# An antibody Fv against a bacterial YCII-related domain-containing protein

Let's begin with the surface our antibody covers on this bacterial YCII-related domain-containing protein. It is mostly helical, with a nonpolar patch of proline, alanines and phenylalanine beside several acidic side chains and an arginine.

Here is the target: MSVFALHYTYGGPPELLAEHRPAHRAFLRELHERGVNLASGPLGDDAALVVLEAADAAEVERLIQDDPLVVHGVVTEHTVREWSVTIGAVGGA

And here is the starting Fv: VH: QVQLVQSGAEVKKPGASVKVSCKAFGYSITYDLIHWVRQAPGQGLEWVGWIAFKNGKTNYAQKFQGRVTMTRDTSISTAYMELSRLRSDDTAVYYCARLGFFPSNPNIWGQGTMVTVSS VL: DIQMTQSPSSVSASVGDRVTIACRASESIDNLLNWYQQRPGKAPQLLIYAAKYLESGVPSRFSGSGSGTDFTLTINSLQPEDFATYYCQQYFRDPRTFGGGTKLEIK

Computed backbone of the complex, before any changes:
Amino acid sequence: MSVFALHYTYGGPPELLAEHRPAHRAFLRELHERGVNLASGPLGDDAALVVLEAADAAEVERLIQDDPLVVHGVVTEHTVREWSVTIGAVGGA
Amino acid sequence: QVQLVQSGAEVKKPGASVKVSCKAFGYSITYDLIHWVRQAPGQGLEWVGWIAFKNGKTNYAQKFQGRVTMTRDTSISTAYMELSRLRSDDTAVYYCARLGFFPSNPNIWGQGTMVTVSS
Amino acid sequence: DIQMTQSPSSVSASVGDRVTIACRASESIDNLLNWYQQRPGKAPQLLIYAAKYLESGVPSRFSGSGSGTDFTLTINSLQPEDFATYYCQQYFRDPRTFGGGTKLEIK
């Protein structure tokens, strides 16, 4: 298992984001309960950071295909990068 | 084919315990929340709780807190629910389920396990 | 806990009818509501998630609407296989409570 930084960039009309944000938060909460989403949150009003624990980057790509913001085209770009945490901790109790 | 297969029906006396198993076939259960839901005869569905298969964290409905214990065995892809101090109103079909609501993570239910509690 | 109230508890209808089932949450759950179908002797099956989106393979005669506290499942042009019990469930927070169910019976 490795830790990954997933960065979303949002596009499209604000009403589309508003429509799908509740289900997106439920998706991220479900992943948190599963022990996969260690921490997540918005970056301003047009992006998000999600810190995930998964076997590899391909698994992260597969998992996010179900994110309502991805499914409904609100996420216009994303990046997945492995992240080595050397100072501090992510995913507290 | 993807499925959750539960252990067989159980008949128990009041005060006993029962442990129901739920084994995954045809997919990796590693990242699942496994929910347990029960249904008394002729009644509706009642949520019991979940276990996170990856790390073993649990969350139980308050009604069952102190009587239910959910565990898993990662080596055999199996989740368990144990209910103690059984009483007659625990008579129900007990389901395990992945309550997915995602296109690529479908909702999957076990076949159910009838637990009968009678004198 | 969030209470989920379904109405009616049962309904009799004929093949070809339109049926509407209501579900009310005791507090706002946004659109985080599932609808399940349960045929006699079978496990429940998901029909609708996020109040209005059909699960894969569910016929288009099923539709869902609502947000906040008031939700509706509609079945247009009932088929013989639709005679079952229907449950709503919220997934806004734990415990993920179900409604009491609505039994749809053939008239």

Binder residues carry H: or L: for heavy or light chain, target residues have no prefix, and numbering is sequential along each chain. Every structure and every shift in binding comes from computation, not measurement. Each round mutates the template, our best design so far.

## Round 1

We start with H:Leu33His/H:Trp50Thr/L:Asp30Glu. The leucine lies against Glu30, Glu33 and Arg34, the tryptophan against Glu33, and the aspartate against Pro22.

Predicted affinity is far lower, so the template stays. No reliable pose emerges, and we can only suspect that the two hydrophobic side chains are missed.

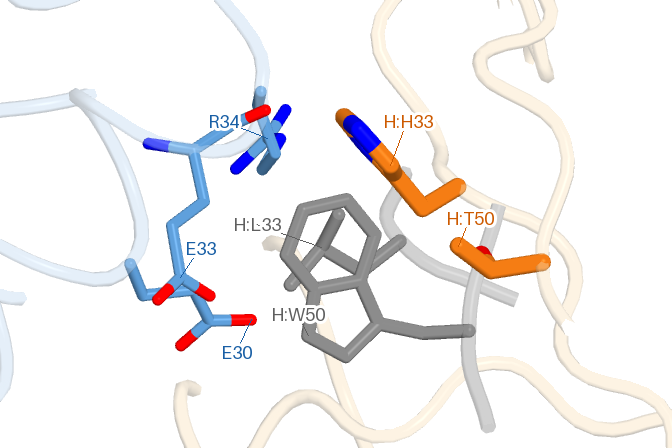
H:Leu33His/H:Trp50Thr near Glu30, Glu33 and Arg34, with old side chains gray, new ones orange and target residues blue. The close-ups each come from a single predicted structure, whose polar contacts are dashed; the text goes by what most predictions agree on, which may be fewer bonds.

## Round 2

Next comes H:Leu33His/L:Tyr53Asn. Besides the same leucine, this replaces a tyrosine that hydrogen-bonds to Glu19 and touches His20 and His72.

The variant ranks far worse and cannot be placed with confidence. H:His33 is the common suspect, but neither round isolates it.

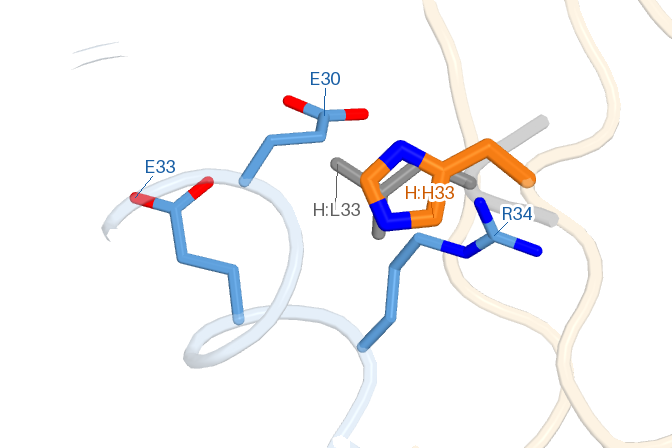
H:Leu33His beside Glu30, Glu33 and Arg34.

## Round 3

Now consider L:Asn31Glu/L:Ala50Thr. The asparagine grazes Glu19, Pro22 and Ala23, while the alanine has no lasting contact.

This pair is expected to enhance affinity and enters the template. Yet L:Glu31 finds no steady partner, L:Thr50 only brushes Ala23, and L:Tyr53 lets go of Glu19 and His20. The contacts don't explain the gain.

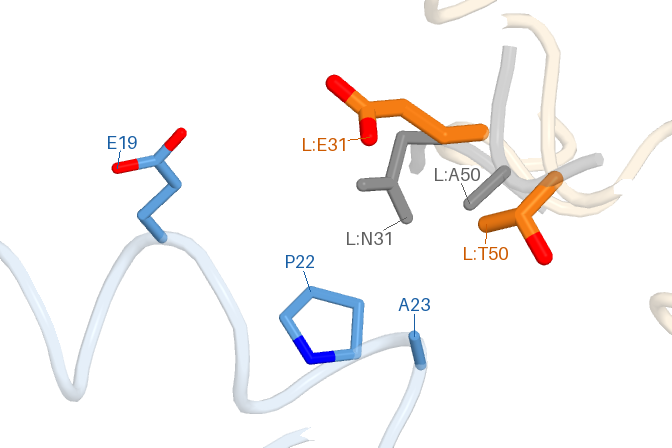
L:Asn31Glu/L:Ala50Thr with Glu19, Pro22 and Ala23.

## Round 4

H:Leu33Lys/H:Asn105Trp changes the leucine on Glu30, Glu33 and Arg34, plus an asparagine skimming Arg34 and Asp66.

The pair is predicted to be harmless but no better, and we keep the template. The lysine forms salt bridges with both glutamates and still touches Arg34, while the tryptophan meets Arg34 and Leu63. Perhaps the cost of stripping water from the charges cancels the benefit.

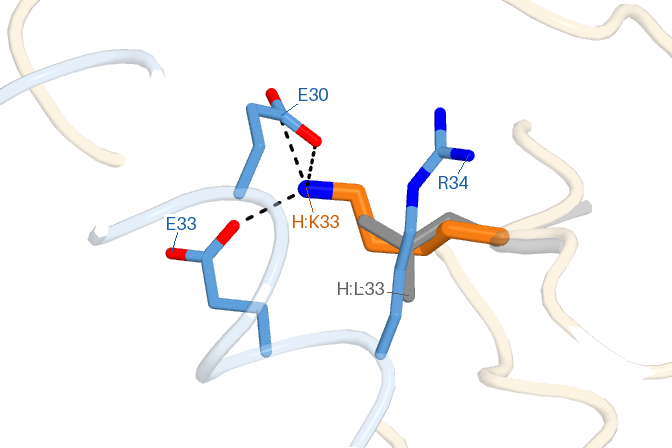
H:Leu33Lys among Glu30, Glu33 and Arg34.

## Round 5

Here is a single mutation in CDR-L1, L:Asp30Tyr, where the aspartate rests on Pro22.

It is predicted to stabilize the complex, so we carry it forward. The tyrosine also rests on Pro22, and an aromatic face probably suits proline's nonpolar ring better than a carboxylate does. Heavy-chain contacts adjust too, with H:Tyr31 trading its hydrogen bond to the Ala55 backbone for one to Glu53.

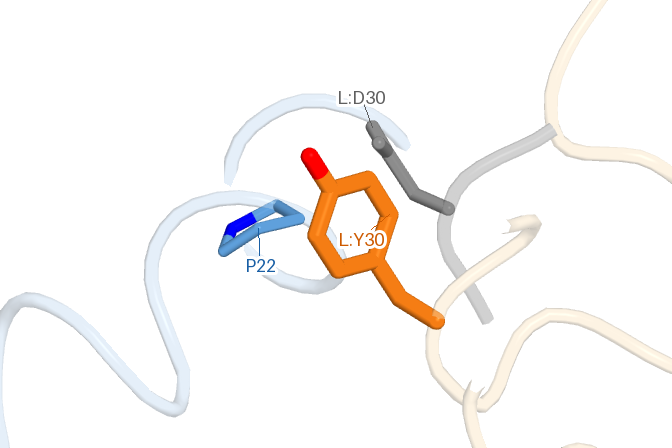
L:Asp30Tyr next to Pro22.

## Round 6

L:Tyr30Phe removes just the hydroxyl from that ring on Pro22.

Predicted affinity is about the same, and tyrosine stays. Phenylalanine keeps the proline contact, suggesting that the ring is what counts.

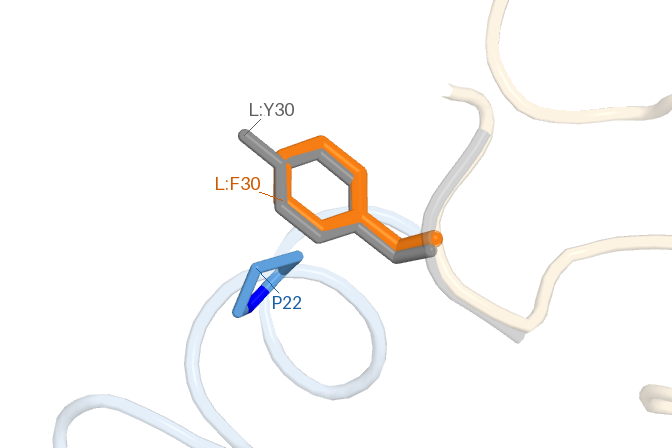
L:Tyr30Phe next to Pro22.

## Round 7

Take H:Asp32Tyr/L:Tyr30Asn/L:Arg96Asn. The aspartate grazes Arg34, the tyrosine covers Pro22, and the arginine forms salt bridges with Glu30 and Glu33.

Together these are expected to reduce affinity sharply, and we drop them. In a shifted pose, H:Tyr32 meets Arg34 and L:Asn30 stays on Pro22, but L:Asn96 has no stable partner. Losing the salt bridges, the ring or both could explain it.

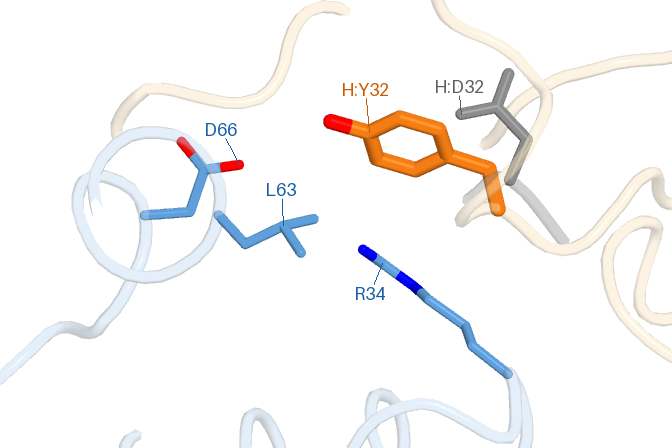
H:Asp32Tyr with Arg34, Leu63 and Asp66, the old binder overlaid on the new pose.

## Round 8

We turn to H:Ser28Asp/H:Phe102Gly/L:Thr50Ala. Only the phenylalanine, in CDR-H3, has steady contacts, with Phe27, Glu30 and Asp66.

This variant ranks better and becomes the template. H:Gly102 hardly reaches Asp66, and the other two positions remain unengaged. Elsewhere, though, H:Ser104 gains Leu63, L:Phe92 gains Pro22, and L:Glu31 hydrogen-bonds to His72. Removing bulk may let the loops settle, although no single mutation can take the credit.

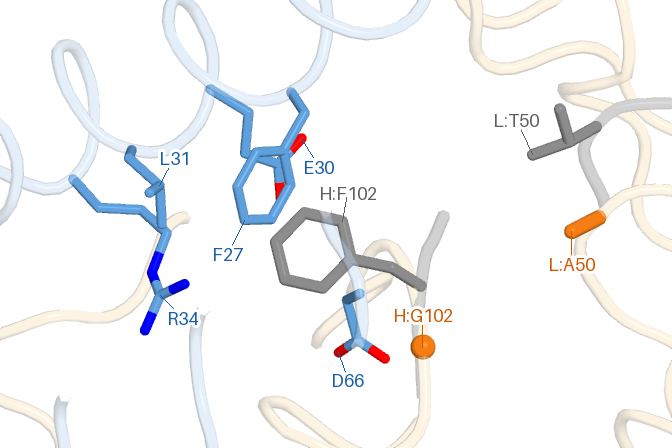
H:Phe102Gly/L:Thr50Ala with Phe27, Glu30, Leu31, Arg34 and Asp66.

## Round 9

H:Leu99His/H:Ser104Asn/H:Asn105Tyr lies entirely in CDR-H3. The leucine brushes Glu30 and the asparagine touches Arg34. The serine meets Leu63 and hydrogen-bonds to Asp66 through backbone and side chain.

The set is predicted to be harmful and is left behind. H:His99 bonds through its backbone to Arg34, H:Asn104 bonds to Asp66 and the Arg62 backbone, and H:Tyr105 contacts Leu31, Arg34 and Leu63. These gains may not repay the lost backbone bonds from H:Ser104 to Asp66 and H:Tyr31 to Arg34.

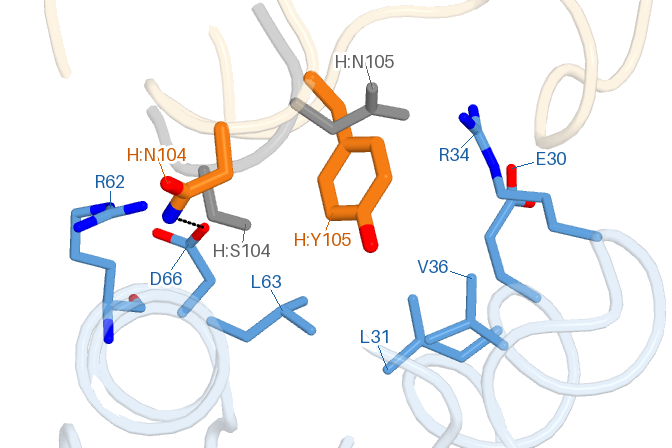
H:Ser104Asn/H:Asn105Tyr amid Leu31, Arg34, Arg62, Leu63 and Asp66.

## Round 10

In H:Asn105Glu/L:Glu31Tyr/L:Phe92Val, we replace the asparagine on Arg34, the glutamate bonded to His72, and the phenylalanine over Pro22 and Ala26.

Predicted affinity is lower, so the template holds. H:Glu105 pairs with Arg34 but sits near the like-charged Asp66. L:Tyr31 engages His20, Ala23 and Pro68, while L:Val92 scarcely reaches Ala26. Repulsion and lost nonpolar cover plausibly outweigh the additions.

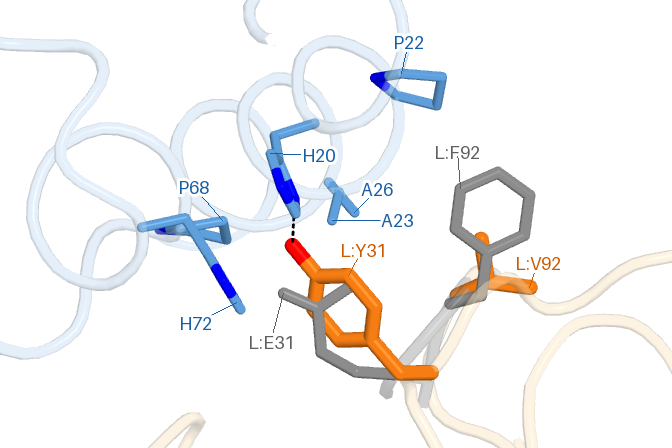
L:Glu31Tyr/L:Phe92Val with His20, Pro22, Ala23, Ala26, Pro68 and His72.

## Round 11

What about H:Gly102Ser/L:Arg96Tyr? The glycine skims Asp66, and the arginine makes a salt bridge with Glu30.

The pair is predicted to destabilize the complex and isn't kept. H:Ser102 hydrogen-bonds to Asp66, but L:Tyr96 merely grazes Glu30, and H:Phe101 leaves Ala26 and Phe27. The missing salt bridge or the disturbed loop could be responsible.

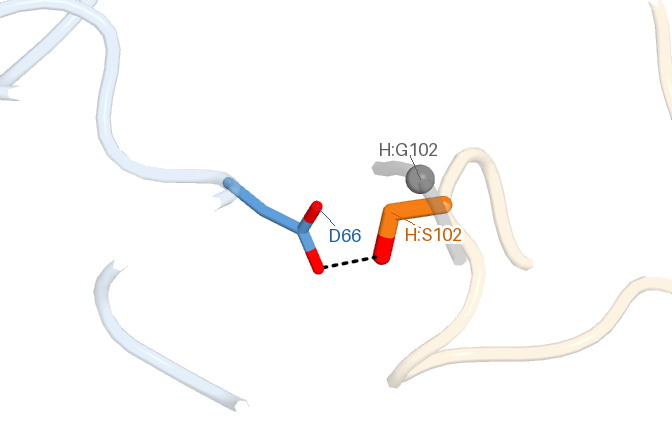
H:Gly102Ser beside Asp66.

## Round 12

H:Lys57Tyr/L:Tyr30Met exchanges a CDR-H2 lysine, salt-bridged to Glu33, and the ring on Pro22.

It ranks far worse, leaving the template unchanged. Without a trustworthy pose, we can only guess that the charge, the ring or both matter.

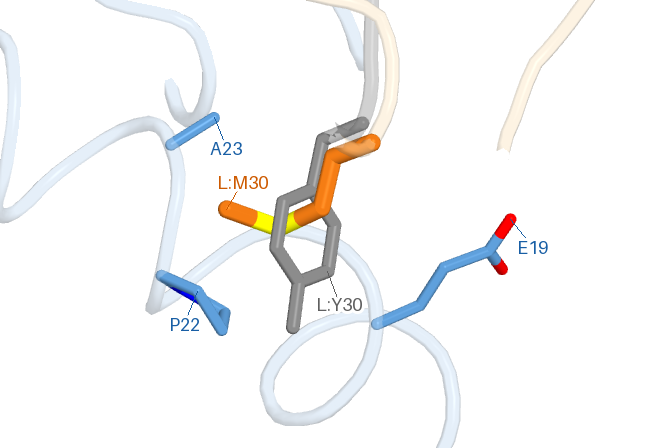
L:Tyr30Met near Glu19, Pro22 and Ala23, the variant overlaid on the template's pose.

## Round 13

Next is H:Tyr31Phe/H:Leu99Pro/L:Phe92Leu. The tyrosine nestles among Met1, Gly35, Val36 and Glu53, hydrogen-bonding to Glu53 and, through its backbone, to Arg34. The leucine grazes Glu30, and the phenylalanine covers Pro22 and Ala26.

Predicted affinity is much lower, and we discard the set. H:Phe31 keeps everything except the Glu53 hydrogen bond, H:Pro99 still grazes Glu30, and L:Leu92 only brushes Ala26. The lost hydroxyl and light-chain ring may both cost something. Proline may also distort CDR-H3, where H:Phe101 and H:Ser104 lose packing.

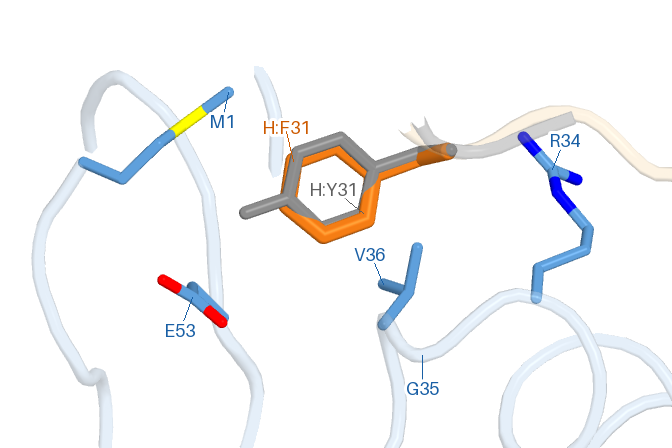
H:Tyr31Phe among Met1, Arg34, Gly35, Val36 and Glu53.

## Round 14

H:Tyr31Arg/H:Gly100Phe/H:Ser104Gly alters that same tyrosine, a glycine skimming Glu30, and the serine on Leu63 and Asp66.

This is predicted to be very harmful, so the template stands. H:Arg31 gains a salt bridge to Glu59 and H:Phe100 meets Arg34, but H:Gly104 holds nothing steadily. The lost Asp66 bonds and reduced packing at H:Arg31 are plausible causes.

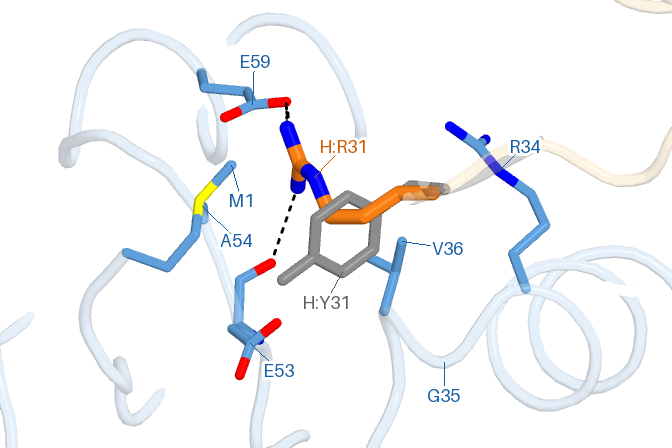
H:Tyr31Arg with Met1, Arg34, Val36, Glu53 and Glu59.

## Round 15

Now take H:Gly102His/L:Tyr30Met/L:Glu31Asp. The glycine lightly touches Asp66, the tyrosine covers Pro22, and the glutamate bonds to His72.

These mutations are expected to reduce affinity greatly and are set aside. The pose moves, with H:His102 grazing Gln65 and Asp66, L:Met30 still on Pro22, and L:Asp31 hardly reaching His72. Added bulk, a missing ring and a shorter acid could each contribute.

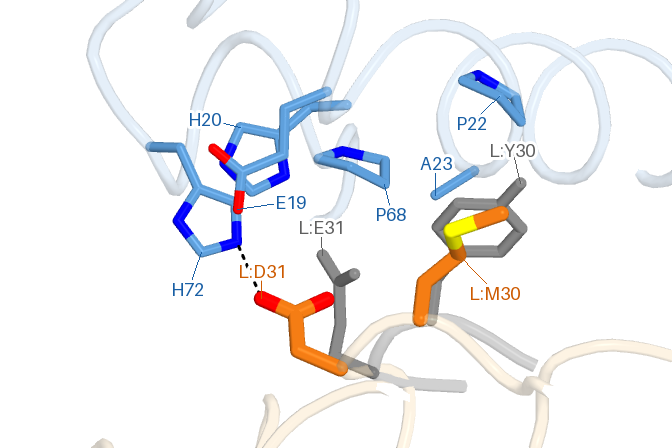
L:Tyr30Met/L:Glu31Asp with Glu19, His20, Pro22, Ala23, Pro68 and His72.

## What this target wants

Our best design is the template from round 8. It carries H:Ser28Asp/H:Phe102Gly/L:Asp30Tyr/L:Asn31Glu, ranks far better than the start, and has a confidently predicted interface.

Its sequence is: VH: QVQLVQSGAEVKKPGASVKVSCKAFGYDITYDLIHWVRQAPGQGLEWVGWIAFKNGKTNYAQKFQGRVTMTRDTSISTAYMELSRLRSDDTAVYYCARLGFGPSNPNIWGQGTMVTVSS VL: DIQMTQSPSSVSASVGDRVTIACRASESIYELLNWYQQRPGKAPQLLIYAAKYLESGVPSRFSGSGSGTDFTLTINSLQPEDFATYYCQQYFRDPRTFGGGTKLEIK

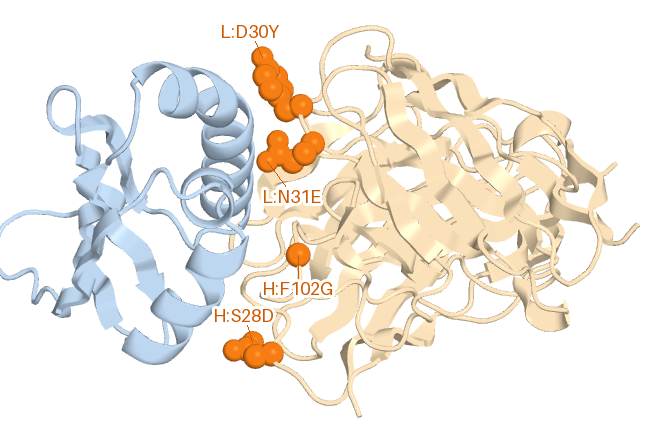
The whole final complex, target pale blue and binder pale orange, with side chains that differ from the start as orange spheres.

The predictions most clearly favor an aromatic ring on Pro22, either L:Tyr30 or L:Phe30, since that position is tested alone. The rest we infer from contacts and combined mutations.

Over the nonpolar patch, they favor more rings, L:Phe92 and H:Phe101. Facing the acids, they favor positive charges: L:Arg96 at Glu30, H:Lys57 at Glu33 and, though never varied, H:Lys54 at Glu53. They also favor well-placed hydrogen bonds, from the snugly packed H:Tyr31 to Glu53, H:Ser104 to Asp66, and L:Glu31 to His72, with little H:Gly102 leaving room in CDR-H3.

They argue against trimming those rings, removing those charges or crowding that glycine, and they cast suspicion on H:His33. On this surface, extra contacts tend not to raise predicted affinity when they come at the expense of these anchors.